Client: The target is a BrnT family toxin from Cyanophyceae: MERKFILNGITFIWNEEKARQNKIKHKGVTFERAIEAFFDPFLVVVDASRNYEARDAIIAMDKQNYLLFVVHLQQEDDMIRIISARKATRKERNYYEN

The starting minibinder is: GYTKESVAKELRRIGEKYGVPPARLEFFIESAQAIFDMPEITDEELARFRRKKELAERAAKELGTDEAKAEAEIAKVKFLTAKELYDEAKAQ

Backbone model:
Amino acid sequence: MERKFILNGITFIWNEEKARQNKIKHKGVTFERAIEAFFDPFLVVVDASRNYEARDAIIAMDKQNYLLFVVHLQQEDDMIRIISARKATRKERNYYEN
Amino acid sequence: GYTKESVAKELRRIGEKYGVPPARLEFFIESAQAIFDMPEITDEELARFRRKKELAERAAKELGTDEAKAEAEIAKVKFLTAKELYDEAKAQ
């Protein structure tokens, strides 16, 4: 089942089963938290392409100041599909901070 | 000076110039506008915006791609916005 969520005029979409699996796999990180990170003034975009698929990620803080690594795709002109979200690694934090 | 409206206008101009994908442009705009909601920009935060601008400018020079050039111009707008707010707070 697909979920659609509008935050600050931006439409985020995701598969509900993927969101459930992500929460289990990544220590409770929800996609509802992940979309908050798209509004961090310090957000960084990095290439996350894998296996012939073009993907981007952001490294950015949610509203509770947890640093997240959020893999996403642009879907159509005005939607962002959330693929996965997890806490950033130490190397990713260093990249975000520096 | 910069406002949320003028920042959005400038980023849309940059996005049009370099062909930034629309959804990516929108969260770039929201991220830049969030600078106005920061409680008080510290010396460390201002220096961080400056470093990100400098790194993006270097990458644009080295890579020469439209994507890198767009990111450099966006980082410059964010730095100048932060600097203006910082300078205004210090003038108080």

Consultant: Every structure and outcome here rests on a computed prediction of the interface, not on a measurement.

Client: What happens when the binder swaps phenylalanine 49 to tyrosine, in helix 3?

Consultant: That candidate ranks far worse. Phe49 rests against the target's Pro41 and Phe42, and with tyrosine the binder has no reliable placement. The added hydroxyl probably suits this nonpolar contact poorly.

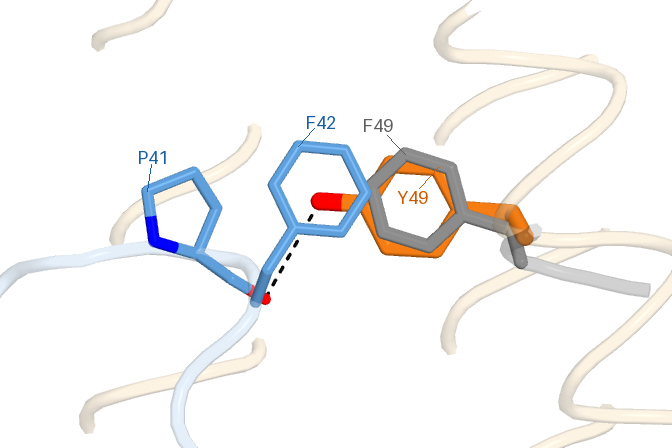
Phenylalanine 49 to tyrosine, with the old side chain gray, the new one orange, and target residues Pro41 and Phe42 blue. Dashes in these pictures mark polar contacts in a single prediction; the text goes by what most predictions agree on, which may be fewer bonds.

Client: And alanine 23 to lysine, in helix 2?

Consultant: Far worse too. Ala23 touches the target's Gln74 and shares a backbone hydrogen bond with its Asp77, whereas lysine leaves the docking uncertain. Backbones this close may leave no room for a long side chain.

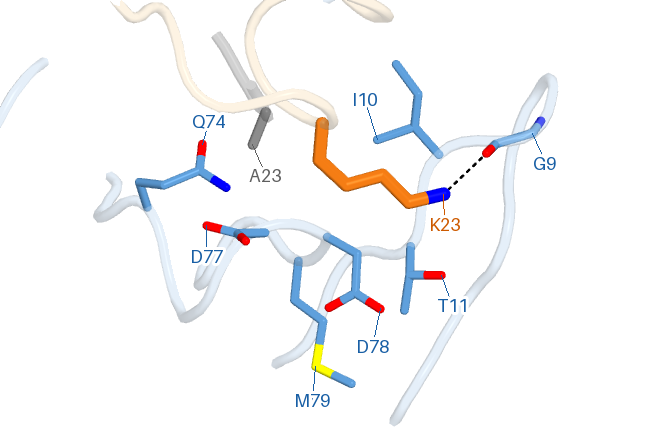
Alanine 23 to lysine, near target residues Gln74, Asp77 and Asp78.

Client: How does lysine 52 to glycine fare in helix 3?

Consultant: It ranks far worse than the start. Lys52 hydrogen-bonds to the target backbone at Tyr95 and Tyr96, and no dependable complex emerges without it. Glycine removes that reach and may also loosen the helix.

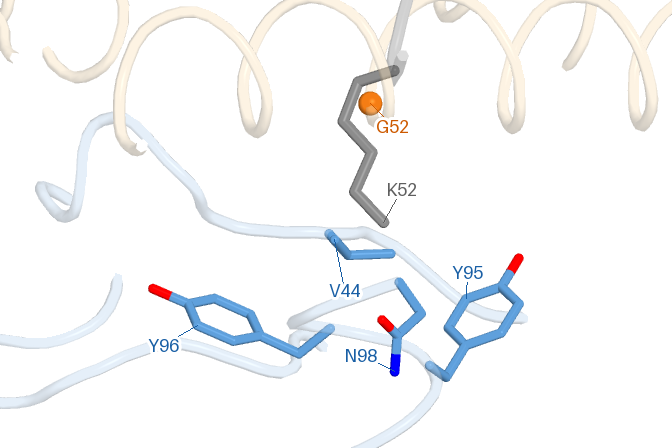
Lysine 52 to glycine, with the target's Tyr95, Tyr96 and Asn98.

Client: What about phenylalanine 27 to valine, in helix 2?

Consultant: This candidate ranks better and becomes the incumbent, the design that further swaps build on. Phe27 contacts the target's Phe38, Leu43, Val45, Ile58 and Ile80; valine keeps Phe38, Leu43 and Val45. A smaller hydrophobic group may let the helix settle more comfortably, even though it reaches less of the target.

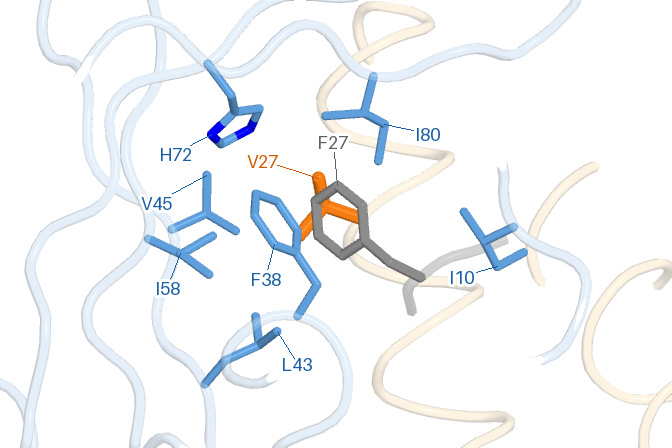
Phenylalanine 27 to valine, among the target's Phe38, Leu43, Val45, Ile58 and Ile80.

Client: A turn along that helix, what does serine 31 to valine do?

Consultant: The ranking is far worse. In the incumbent, Ser31 hydrogen-bonds to the target backbone at Asp40 and Pro41 and touches Leu43. Valine only packs against Pro41 and Leu43, and the binder's Ala34 loses contact with Pro41. Its branched bulk may push the helix off this loop.

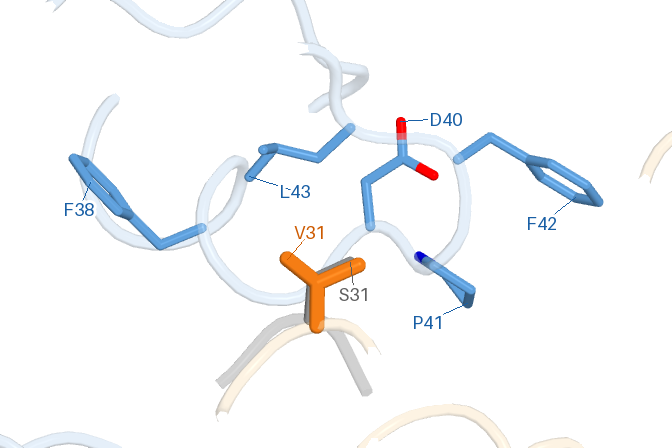
Serine 31 to valine, beside the target's Asp40, Pro41 and Leu43.

Client: And arginine 24 to glutamate, also in helix 2?

Consultant: It ranks worse. Arg24 lies against the target's Val45 and forms a salt bridge with its Asp56, while glutamate finds no lasting partner. Repulsion between the negative charges is a likely cause.

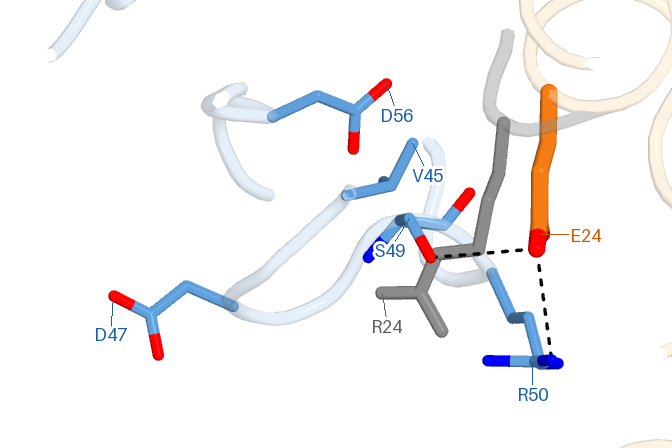
Arginine 24 to glutamate, with target residues Val45, Asp47 and Asp56.

Client: Where does valine 27 to glutamine land?

Consultant: Far worse than the incumbent. Val27 sits among the target's Phe38, Leu43 and Val45, and glutamine yields no trustworthy arrangement of the chains. Burying a polar amide in that greasy patch is probably costly.

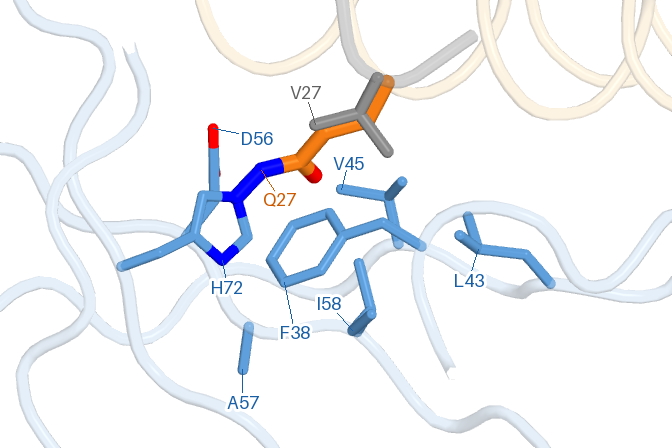
Valine 27 to glutamine, facing the target's Phe38, Leu43 and Val45.

Client: What comes of alanine 34 to leucine, in helix 2?

Consultant: That swap ranks far worse. Leucine meets the same target residues as alanine, Phe39 and Pro41, but the binder's Ser31 loses its hydrogen bond to the target's Asp40 backbone. This suggests the larger side chain acts as a wedge.

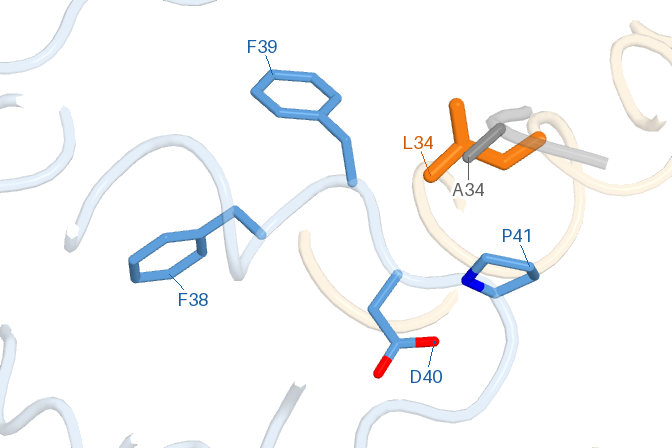
Alanine 34 to leucine, next to the target's Phe39, Asp40 and Pro41.

Client: How about arginine 24 to glutamine?

Consultant: The candidate ranks worse. Glutamine hydrogen-bonds to the target's Asp56 but gives up the salt bridge and the contact with Val45. A neutral partner seems an incomplete substitute for arginine's charge and length.

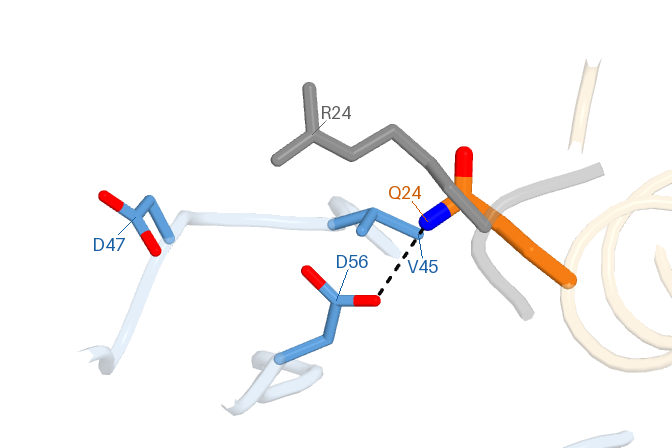
Arginine 24 to glutamine, near the target's Val45, Asp47 and Asp56.

Client: In helix 4, what is the effect of lysine 78 to isoleucine?

Consultant: A far worse ranking. Lys78 donates a hydrogen bond to the target's Pro41 backbone, which an isoleucine side chain cannot do. That loss may be why the binder's position becomes uncertain.

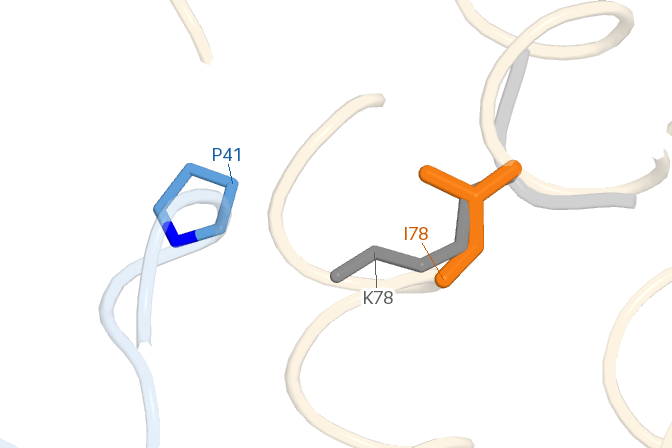
Lysine 78 to isoleucine, with the target's Pro41.

Client: And arginine 24 to histidine?

Consultant: Worse than the incumbent. Histidine hydrogen-bonds to the target's Asp56, and the binder's Pro22 gains a contact with the target's Asp77, but the salt bridge and the packing against Val45 disappear. Being shorter and mostly neutral, histidine probably shares glutamine's limitations.

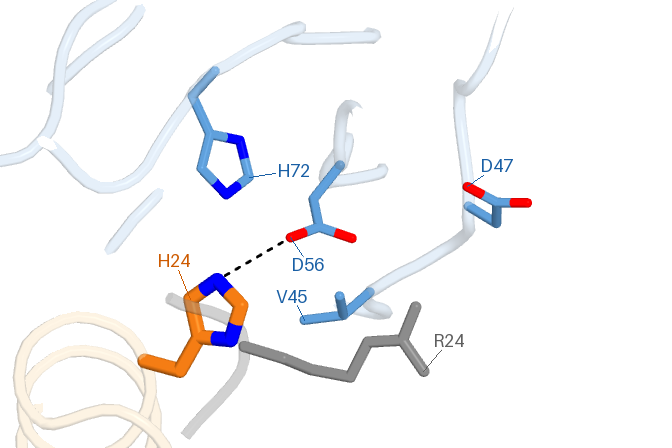
Arginine 24 to histidine, among target residues Val45, Asp47, Asp56 and His72.

Client: What does isoleucine 35 to phenylalanine do in helix 2?

Consultant: It ranks far worse. Ile35 only grazes the target's Pro41; the ring makes fuller contact, but the binder's Ser31 loses its bond to the target's Asp40 backbone. As at position 34, extra bulk appears to disturb the fit against the loop.

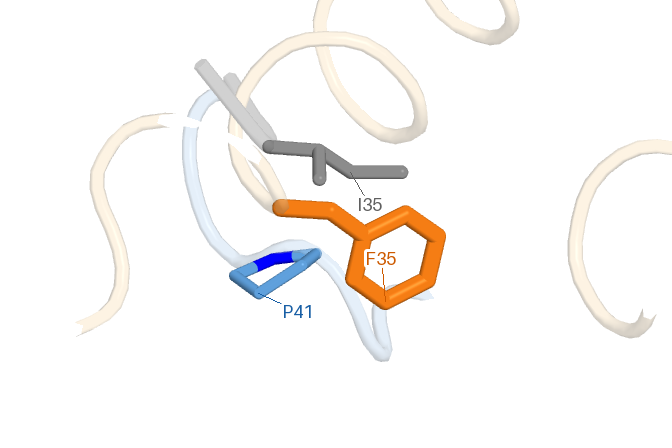
Isoleucine 35 to phenylalanine, beside the target's Pro41.

Client: How does lysine 78 to tryptophan compare?

Consultant: This one also ranks far worse. The hydrogen bond to the target's Pro41 goes, and tryptophan holds no consistent contact. The binder's Lys52 gains a bond to the target's Leu43 backbone, while its Arg24 and Phe28 come off the target's Val45. Both replacements at 78 suggest that lysine's slender reach to the backbone matters.

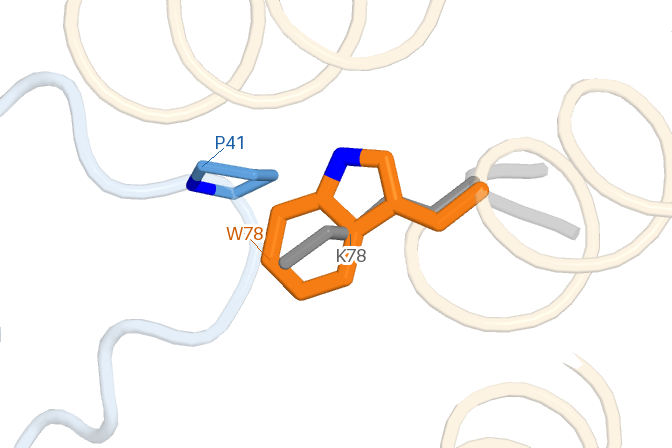
Lysine 78 to tryptophan, shown with target residue Pro41.

Client: What about glutamate 45 to isoleucine, in helix 3?

Consultant: It ranks better and joins Val27 in the incumbent. Both side chains lean on the target's Phe42, and a hydrocarbon is plausibly a better neighbor for that ring than a carboxylate. The gain comes even though the binder's Arg48 loses its hydrogen bond to the target's Tyr96 backbone.

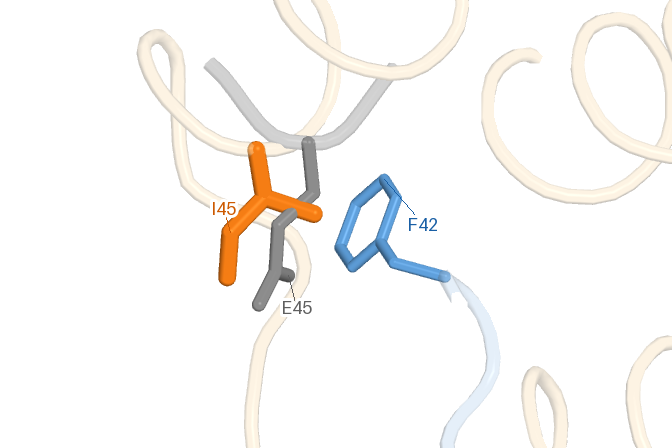
Glutamate 45 to isoleucine, against the target's Phe42.

Client: And glutamate 30 to isoleucine, in helix 2?

Consultant: Better again, so this candidate takes over as the incumbent. Isoleucine keeps glutamate's contacts with the target's Ile10 and Phe39 and adds Phe38. The likely benefit is covering a hydrophobic surface without bringing a charge onto it.

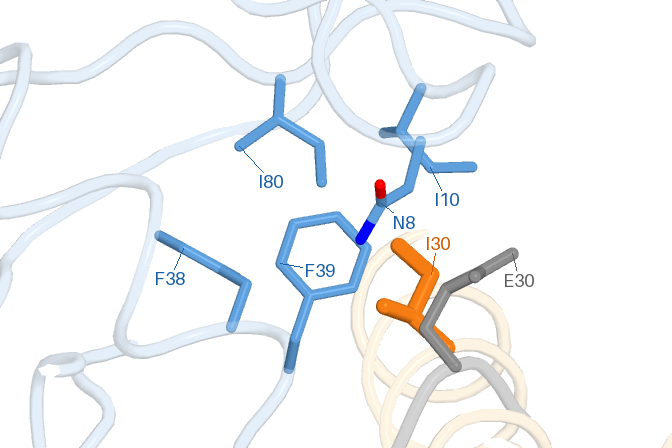
Glutamate 30 to isoleucine, with the target's Ile10, Phe38 and Phe39.

Client: Where does serine 31 to alanine rank?

Consultant: About level, so serine stays. Alanine still touches the target's Leu43 but loses the hydrogen bonds to Asp40 and Pro41, while the binder's Arg48 gains packing against the target's Tyr96. Those bonds look dispensable in this incumbent, which points to size as valine's earlier problem.

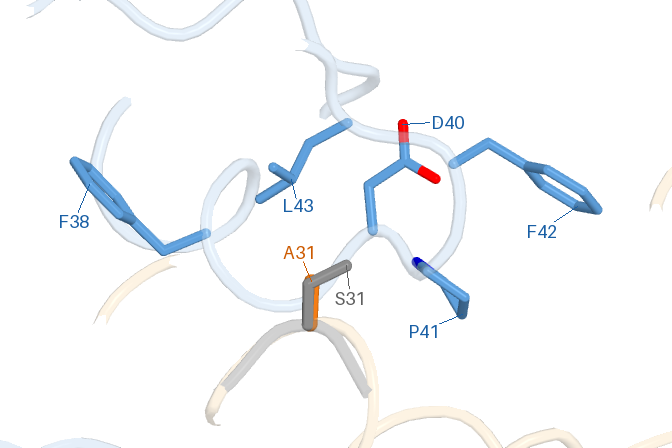
Serine 31 to alanine, near target residues Asp40, Pro41 and Leu43.

Client: What follows from arginine 48 to methionine, in helix 3?

Consultant: The ranking hardly moves, and the incumbent stands. Arg48 lies against the target's Phe42 and hydrogen-bonds to its Tyr96; methionine keeps only the Phe42 contact. The charge and hydrogen bond apparently add little here.

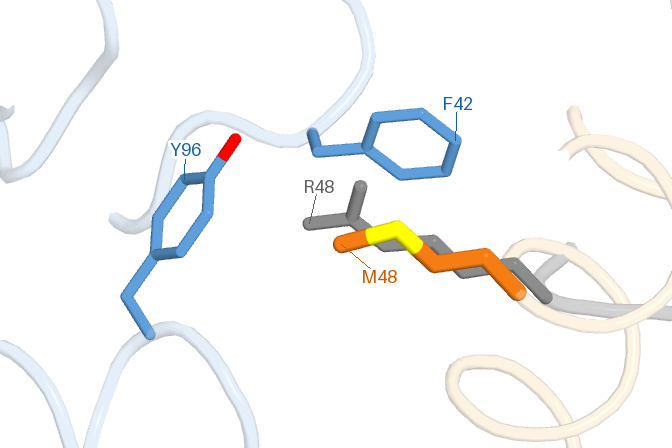
Arginine 48 to methionine, beside the target's Phe42 and Tyr96.

Client: How does glutamate 26 to arginine do in helix 2?

Consultant: It ranks about the same and is not kept. Glu26 has no persistent target contact in the incumbent, whereas arginine touches the target's Asp78 and hydrogen-bonds to its backbone. The contacts do not explain why this brings no gain.

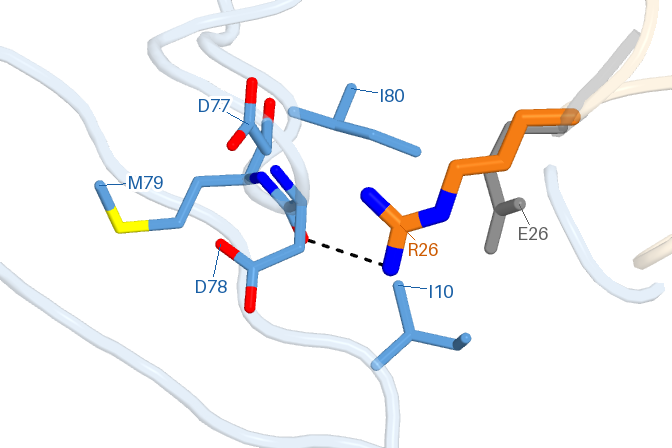
Glutamate 26 to arginine, with the target's Asp77, Asp78 and Met79.

Client: And phenylalanine 28 to tyrosine, in the same helix?

Consultant: Essentially a tie, so phenylalanine remains. Either ring rests on the target's Val45. There is presumably room for a hydroxyl here, unlike at binder position 49.

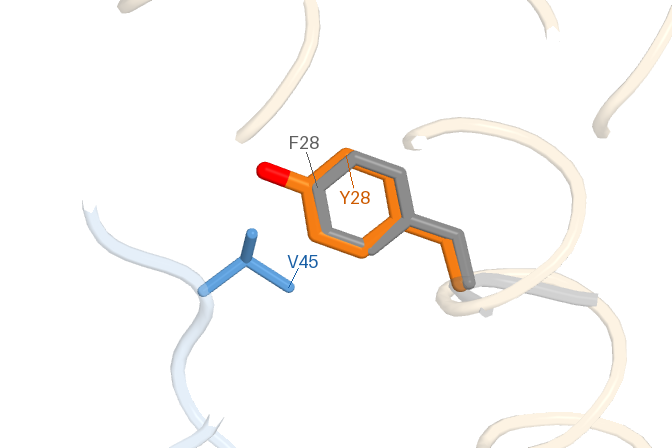
Phenylalanine 28 to tyrosine, next to the target's Val45.

Client: Which design is best overall?

Consultant: The one combining phenylalanine 27 to valine, glutamate 30 to isoleucine and glutamate 45 to isoleucine. It ranks far better than the start, and its interface is predicted with confidence. Its sequence is: GYTKESVAKELRRIGEKYGVPPARLEVFIISAQAIFDMPEITDEILARFRRKKELAERAAKELGTDEAKAEAEIAKVKFLTAKELYDEAKAQ

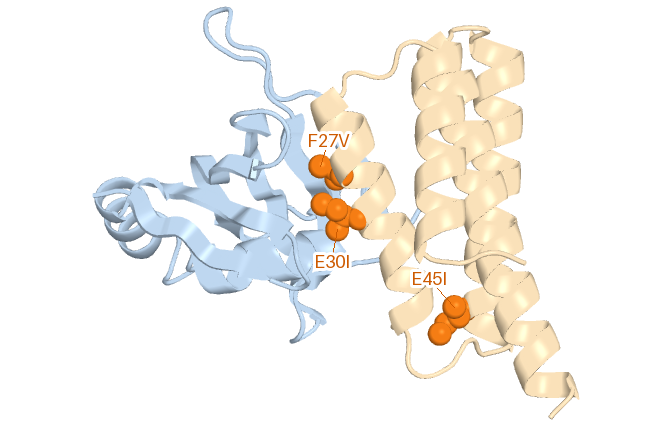
The whole final complex, with the target pale blue, the binder pale orange, and the changed side chains Val27, Ile30 and Ile45 as orange spheres.

Client: So what does this target want from a binder?

Consultant: The predictions favor moderately sized aliphatic side chains on helix 2: Val27 against the target's Phe38 and Leu43, and Ile30 against its Ile10, Phe38 and Phe39. On helix 3 they favor Phe49 over the target's Pro41 and Phe42. They also prefer isoleucine to glutamate at binder position 45, although it is not among the final design's steady contacts, so the reason is tentative.

Around that core, they favor long, positively charged side chains: Arg24 for the target's Asp56, and Lys52 and Lys78 for its backbone at Tyr96 and Pro41. Binder positions 23, 31 and 34 do best small, with serine or alanine acceptable at 31, while 26, 28 and 48 tolerate the swaps tried.

The predictions argue against added bulk at 23, 31, 34 or 35, a polar amide at 27, a hydroxyl on the ring at 49, and replacing the basic residues at 24, 52 or 78. Extra contacts alone do not ensure a better ranking; size and chemistry suited to the facing surface appear to matter more.